# Designing a minibinder against a UPF0102 protein

A phenylalanine projects from a helix of the UPF0102 protein J4N83_03035, from a Chloroflexota bacterium. That helix, with a nearby loop, formed most of the site for a 91-residue minibinder. All structures and binding effects described here came from computation, with none measured.

Target sequence: MTRSRKSLGAFGESYAVALLTRSGYRVLSRNVRLTSGEIDIVARDGETLVFVEVRTRQSDRFGSPEESVTRAKAQRLIDLGHEYVQAHDVTSEEWRIDVVALEVDRKGNVTRADLIKSAVG

Starting binder: MSEQEKAKEVLEKMKEKVKKKLKDNEKQKEELVKLLDEMEERVGELDELSAETIVNFVEDVMKEDDPEELYFVVKLVYQLYELLVKAEYEQ

The predicted pose of the binder on its target:
């Protein structure tokens, strides 16, 4: 289970990068570490700076647990966005937070892949 | 070496690992070898960035030795491959 969880995380990020690229985004960086946490993917959608949170879930049982971004998690993502633009001197630029939500079954098939624009904020 | 050639190499290494680690699971082994053969035949058609994506992910997951985990990660590689092939076709 620990190795499966690690592989699923790495998969989710790679799949999200590919999905974003197919959707016209230009991916700038991955796994950006800041003081208050990490941003999974930083990208551009046209001129807009986009911070992308990748959520990958494995469907292993009936009655799946939480599916939504909590209010606390949403606030942390917003705080990370502000930290990023300050650290990179781009505070005057338009930016937003998107979510890529992936579900993977126990056989490794992707059963859901959603790009949710402006999912936070 | 091109990213497409690197992708063929890492997929071949993954196929050899599948043959070794799933030798006692013939049905799953046959399934995975078929998928890996398909990918090896077609990754040369991907652009450089897409092939690089395959190489990087395979290298991240090639460490799996447990047969059930190996089966799972090979299936994930195939899902990523399919997404990338579909993107090339639709362009």
């Amino acid at each position: 289970m620990t190795r499966s969880r690690k592989s699923l995380g790495a998969f989710g990020e790679s799949y999200a990068v590919a999905l974003l690229t197919r959707s016209g985004y230009r991916v700038l960086s991955r796994n950006v570490r800041l003081t208050s946490g990490e941003i999974d993917i930083v990208a551009r959608d046209g001129e807009t700076l986009v911070f992308v949170e990748v959520r990958t879930r494995q469907s292993d049982r009936f009655g799946s647990p939480e599916e939504s971004v909590t209010r606390a998690k949403a606030q942390r993502l917003i705080d990370l966005g502000h930290e990023y633009v300050q650290a990179h001197d781009v505070t005057s630029e338009e930016w937003r937070i998107d979510v890529v939500a992936l579900e993977v079954d126990r056989k490794g098939n992707v059963t859901r892949a959603d790009l949710i624009k402006s999912a936070v904020g | 070496m091109s990213e497409q050639e690197k992708a063929k190499e890492v997929l071949e290494k993954m196929k050899e690992k599948v043959k070794k680690k799933l030798k006692d699971n013939e049905k799953q082994k046959e399934e995975l070898v078929k998928l890996l053969d398909e990918m090896e035949e077609r990754v040369g058609e991907l652009d450089e960035l897409s092939a690089e994506t395959i190489v990087n992910f395979v290298e991240d997951v090639m460490k799996e030795d447990d047969p059930e985990e190996l089966y799972f990660v090979v299936k994930l590689v195939y899902q990523l491959y399919e997404l990338l092939v579909k993107a090339e076709y639709e362009q």

At the start, binder Phe57 in helix 3 lay against target Ala10 and Phe11. Along binder helix 4, Phe72, Lys75, Leu76 and Gln79 met the target loop from Arg106 to Val110, while Leu80, Leu83 and Leu84 covered the target helix. Mutated positions below always belong to the binder.

## Glu64 to Asp and Leu76 to Phe

The prediction for Glu64 to Asp with Leu76 to Phe was a loss of binding. The shorter Asp64, in a loop, scarcely reached target Arg3. Phe76 kept the leucine's contacts with target Phe11 and Gly108 and added Ser7 and Leu8, but binder Phe72, Lys75 and Leu80 each lost a contact. The ring may have displaced its neighbors, although either mutation could have been responsible. Both were dropped.

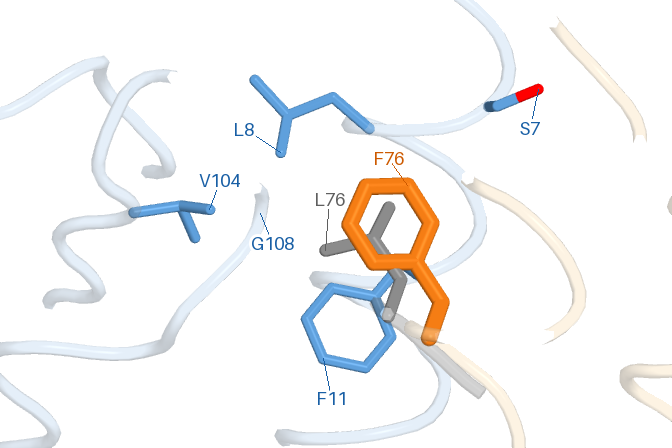
Leu76 to Phe near target Ser7, Leu8, Phe11 and Gly108, with the old side chain gray, the new one orange and target residues blue. Each close-up shows one of several predicted models, with close polar atoms joined by dashes; the description keeps to bonds found in a majority of the models.

## Asp60 to Asn and Glu90 to Leu

Set against the best design so far, the variant with Asp60 to Asn and Glu90 to Leu was about equal in predicted binding. Position 60 only grazed target Ala10 in either form. Leu90 gave up a salt bridge to target Arg22, suggesting that this ion pair contributed little. Neither mutation was kept.

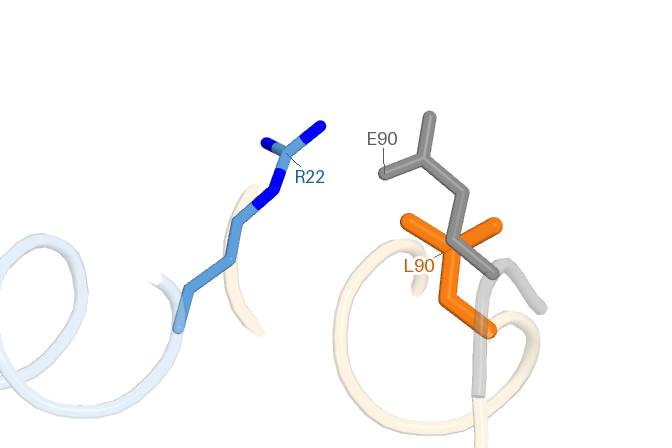
Glu90 to Leu beside target Arg22.

## Lys86 to Trp

The Lys86 to Trp variant showed reduced binding in the model and was discarded. Both side chains, on helix 4, merely brushed target Arg22, so the contacts did not explain the loss.

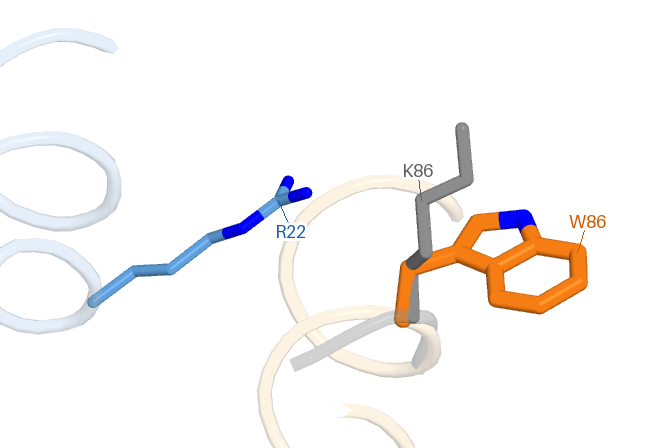
Lys86 to Trp beside target Arg22.

## Phe72 to His and Lys86 to Tyr

When Phe72 to His and Lys86 to Tyr were applied, predicted binding fell sharply. Phe72 had touched target Leu8, Gln58, Val104 and Arg106 through Gly108. The variant could not be placed reliably on the target, so its contacts were unknown, and it was set aside.

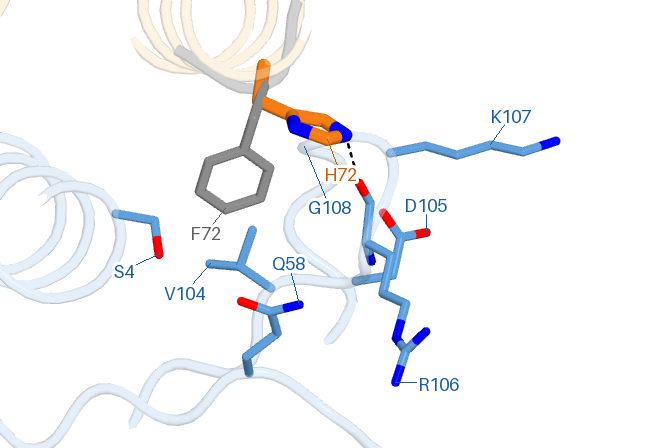
Phe72 to His near target Gln58, Val104 and Arg106 through Gly108.

## Phe57 to Asn and Gln79 to Tyr

With Phe57 to Asn and Gln79 to Tyr, the binder was expected to bind about as tightly. Asn57 traded packing on target Ala10 and Phe11 for a hydrogen bond to Ser14. Tyr79 lost contact with target Phe11 and a backbone hydrogen bond to Val110, but bonded to Asn109. Gains and losses may have canceled, and the starting design stayed.

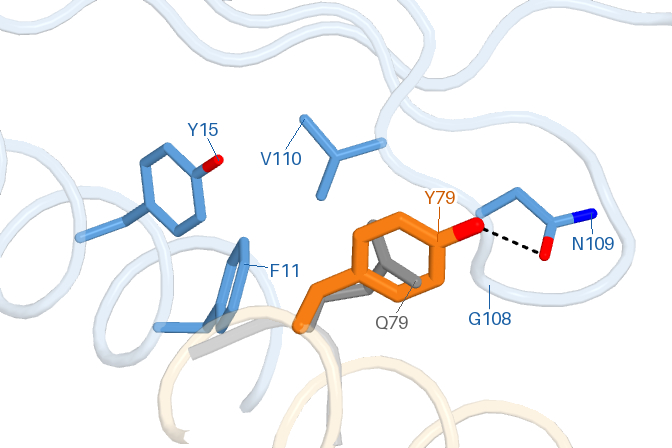
Gln79 to Tyr near target Phe11, Asn109 and Val110.

## Phe72 to Ala and Lys86 to Glu

Compared with the best design so far, the variant with Phe72 to Ala and Lys86 to Glu was predicted to be a far weaker binder. Glu86 formed a salt bridge with target Arg22, but Ala72 touched only Lys107. Binder Gln79 and Leu80 also lost contact with target Phe11 and Tyr15, respectively. In this background, the new ion pair apparently could not offset the lost packing, and the mutations were dropped.

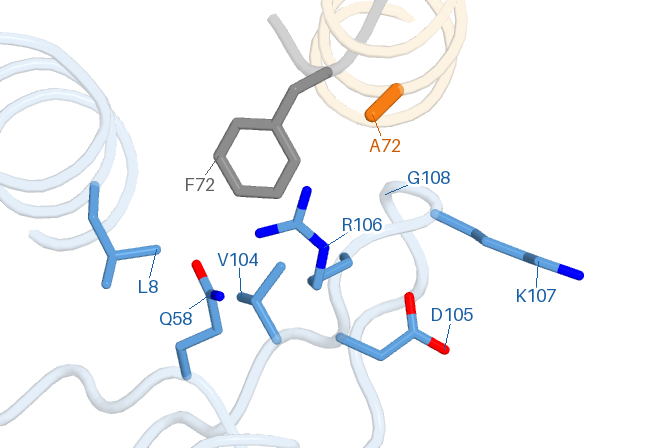
Phe72 to Ala near target Leu8, Gln58, Val104 and Lys107.

## Tyr71 to Phe and Phe72 to His

The computed result for Tyr71 to Phe with Phe72 to His was a large loss. Position 71 lost its marginal contact with target Lys107. His72 replaced broad packing with hydrogen bonds to the backbone of target Arg106 and Gly108. Such bonds must compete with water and were perhaps a poor exchange. Neither mutation was retained.

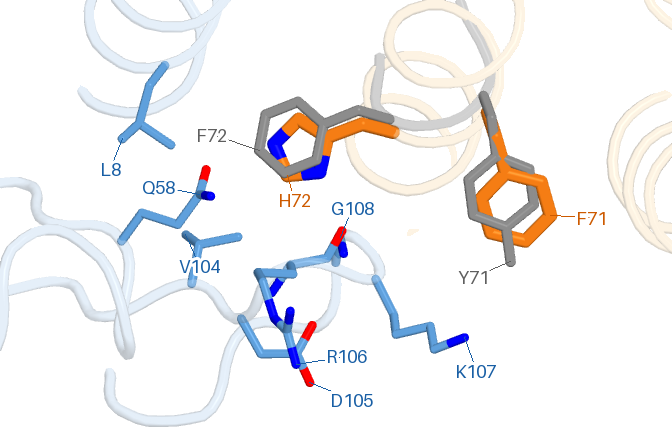
Tyr71 to Phe and Phe72 to His near target Arg106, Lys107 and Gly108.

## Leu49 to Tyr and Glu59 to Lys

The variant with Leu49 to Tyr and Glu59 to Lys proved superior in modelled binding. Neither original helix 3 residue had held a lasting contact with the target. The longer Tyr49 reached target Val17, plausibly extending the interface, while Lys59 remained out of contact. Credit could not be divided, and both were carried forward.

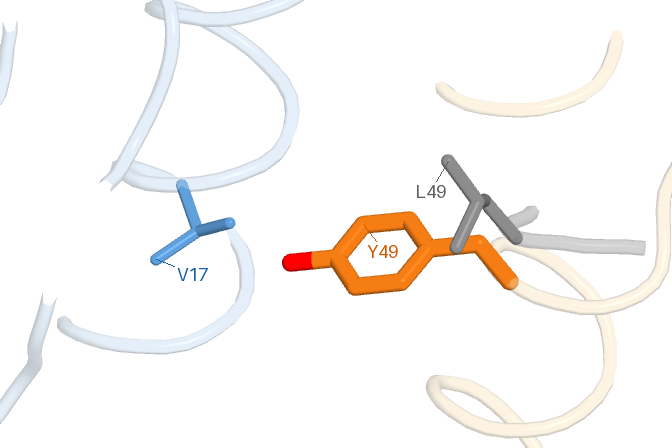
Leu49 to Tyr beside target Val17.

## Phe57 to His

The Phe57 to His variant showed improved predicted binding and became the best design so far. Histidine preserved the packing on target Ala10 and Phe11 and added packing and a hydrogen bond at Ser14. Its polar ring seemed to combine what phenylalanine and asparagine had offered separately. Binder Tyr49 also exchanged its contact with target Val17 for a hydrogen bond to Arg30, and binder Lys75 bonded to target Asn109.

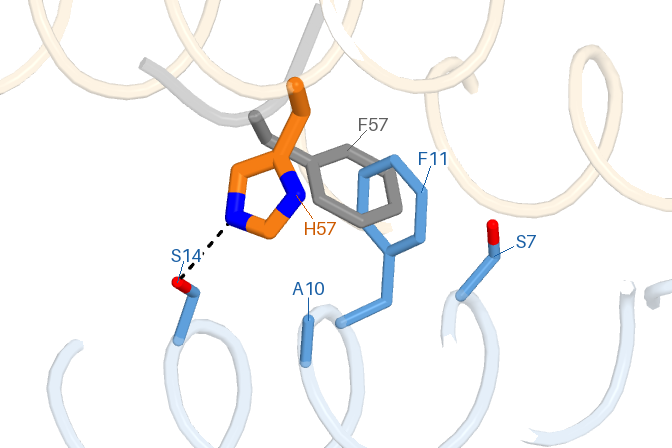
Phe57 to His near target Ala10, Phe11 and Ser14.

## Lys75 to Arg

When Lys75 to Arg was introduced, computed binding went down. Arginine made the same contacts with target Lys107, Gly108 and Asn109, leaving the decline unexplained. Lysine was retained.

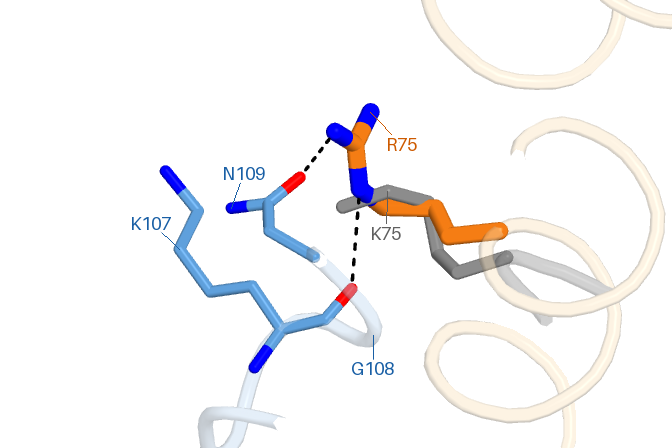
Lys75 to Arg near target Lys107, Gly108 and Asn109.

## Val77 to Lys

With Val77 to Lys, the binder was expected to bind less tightly. Val77, on helix 4, had rested against target Phe11, whereas lysine hardly touched it, and binder Lys75 lost its hold on target Lys107. A charged chain was probably a poor partner for the aromatic ring, and valine stayed.

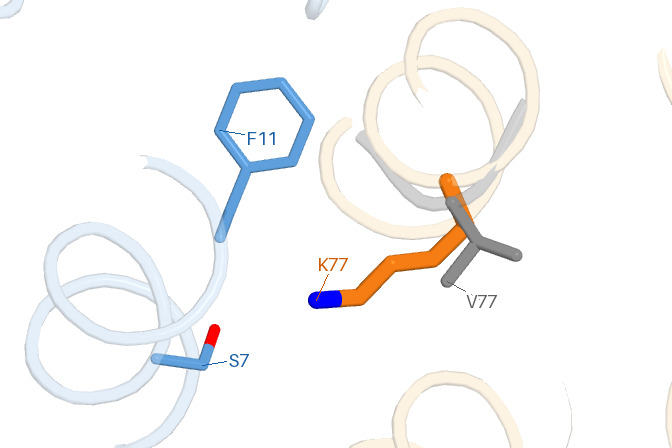
Val77 to Lys near target Ser7 and Phe11.

## Val73 to Lys and Lys75 to Arg

The variant with Val73 to Lys and Lys75 to Arg was predicted to be about as good a binder as the best design so far. Lys73 exchanged packing on target Ser4 for a hydrogen bond to Ser7, but approached the positively charged Arg3. Arg75 again matched lysine's contacts. Since Arg75 alone had been unfavorable, Lys73 may have compensated. Neither was adopted.

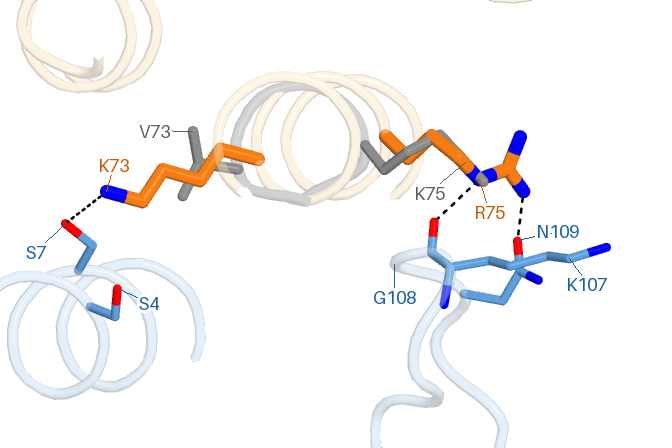
Val73 to Lys and Lys75 to Arg near target Ser4, Ser7, Lys107 and Asn109.

## Tyr49 to Leu and Val61 to Leu

Tyr49 to Leu with Val61 to Leu gave a predicted loss. Restoring Leu49 removed the hydrogen bond to target Arg30. Leu61, also on helix 3, lost valine's packing on target Phe11 and only skimmed Ser7. Either change could have mattered, and both were discarded.

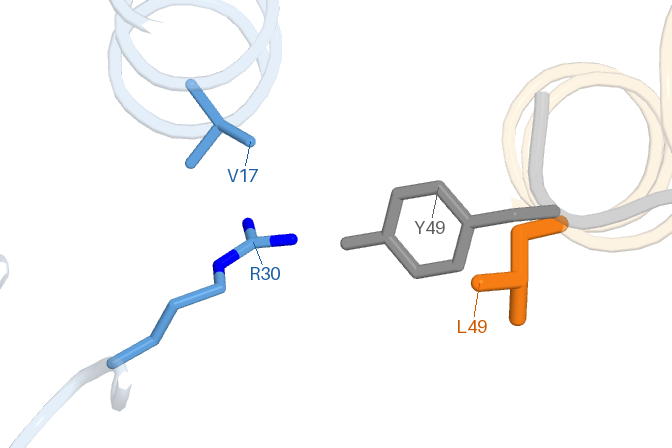
Tyr49 to Leu near target Val17 and Arg30.

## Phe72 to Ala and Lys86 to Glu with Tyr49, His57 and Lys59

Set against the best design so far, the variant with Phe72 to Ala and Lys86 to Glu was superior in predicted binding, and both mutations were kept. As before, Ala72 touched only target Lys107 and Glu86 paired with Arg22. This time Glu86 also packed against that arginine, binder Ala87 reached target Thr21, and binder Gln79 bonded to the backbone of target Gly108.

The same pair had caused a large predicted loss in the starting design. Here, Phe72 had already shifted away from target Leu8 and Lys107, and the additional helix 3 contacts may have made its ring dispensable. The value of these mutations evidently depended on their background.

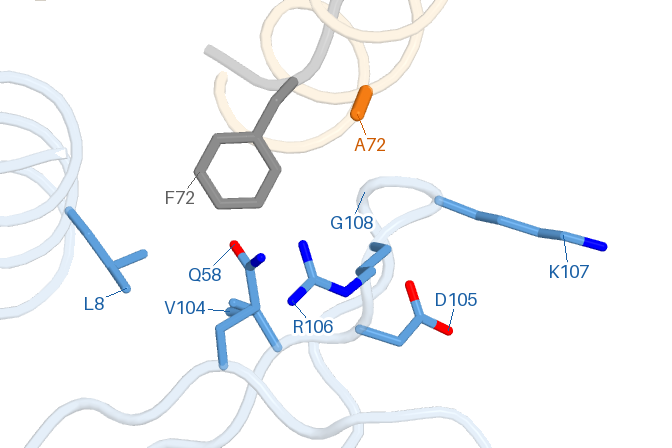
Phe72 to Ala near target Gln58, Val104 and Arg106 through Gly108.

## Leu35 to Lys

The Leu35 to Lys variant showed essentially unchanged binding in the model. Neither side chain at this helix 2 position engaged the target, although binder Lys75 regained a backbone hydrogen bond to target Lys107. The mutation was not kept.

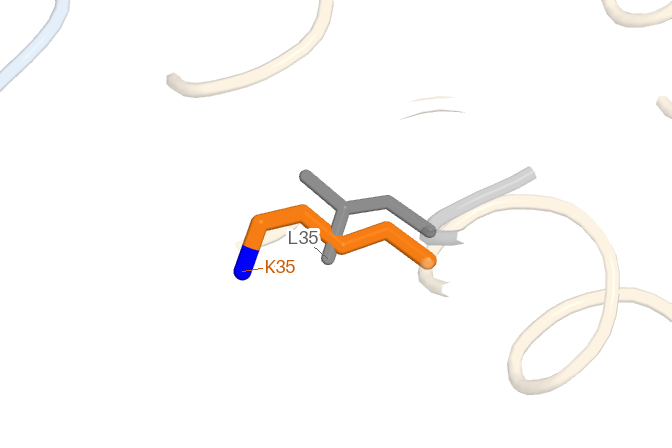
Leu35 to Lys, with no target residue close enough to be drawn.

## Leu84 to Trp and Gln91 to Phe

When Leu84 to Trp and Gln91 to Phe were applied, predicted binding dropped steeply. Trp84 kept contact with target Ala18 and added Val17, but binder Leu80 lost target Tyr15, perhaps because the bulky ring pushed the helices apart. At the C terminus, Phe91 lost glutamine's packing and backbone hydrogen bond at target Thr21. The effects could not be separated, and both mutations were dropped.

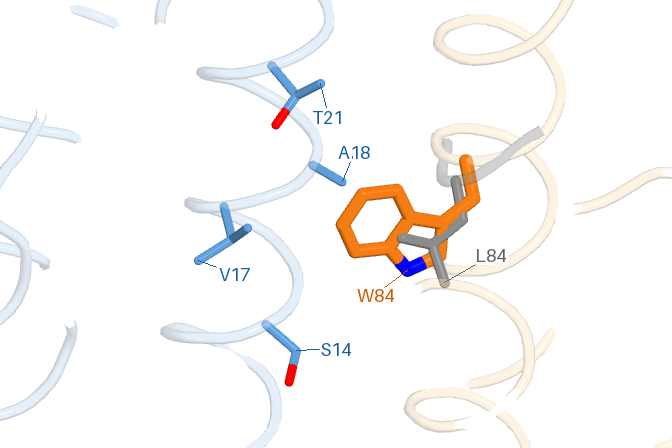
Leu84 to Trp near target Val17 and Ala18.

## What the target wants from a binder

The best design overall carried Tyr49, His57, Lys59, Ala72 and Glu86. It was predicted to bind far better than the start, with a confidently modelled interface.

Final binder: MSEQEKAKEVLEKMKEKVKKKLKDNEKQKEELVKLLDEMEERVGELDEYSAETIVNHVKDVMKEDDPEELYAVVKLVYQLYELLVEAEYEQ

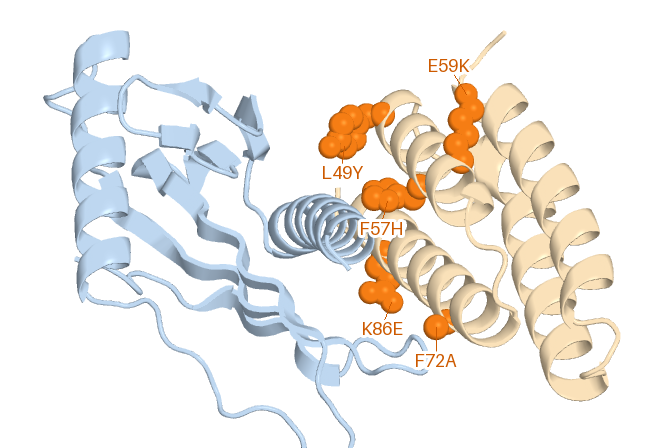
The final complex, with the target pale blue, the binder pale orange and side chains that differ from the start as orange spheres.

The predictions favored moderately sized aliphatic side chains along the target helix: binder Leu76 and Val77 at Phe11, Leu80 at Ser14 and Tyr15, and Leu83 and Leu84 around Ala18. On helix 3, they favored rings that could both pack and hydrogen bond, with His57 at target Ser14 and Tyr49 at Val17 and Arg30.

Polar residues held the edges. Binder Lys75 and Gln79 bonded to the target loop, Glu86 complemented target Arg22, and Gln91 met Thr21. Position 72 accepted alanine, together with Glu86, only after helix 3 had changed.

The predictions argued against lysine at 77, tryptophan at 86 and arginine alone at 75. Less certainly, because each was tested with another mutation, they disfavored histidine at 72 and larger rings at 76 and 84.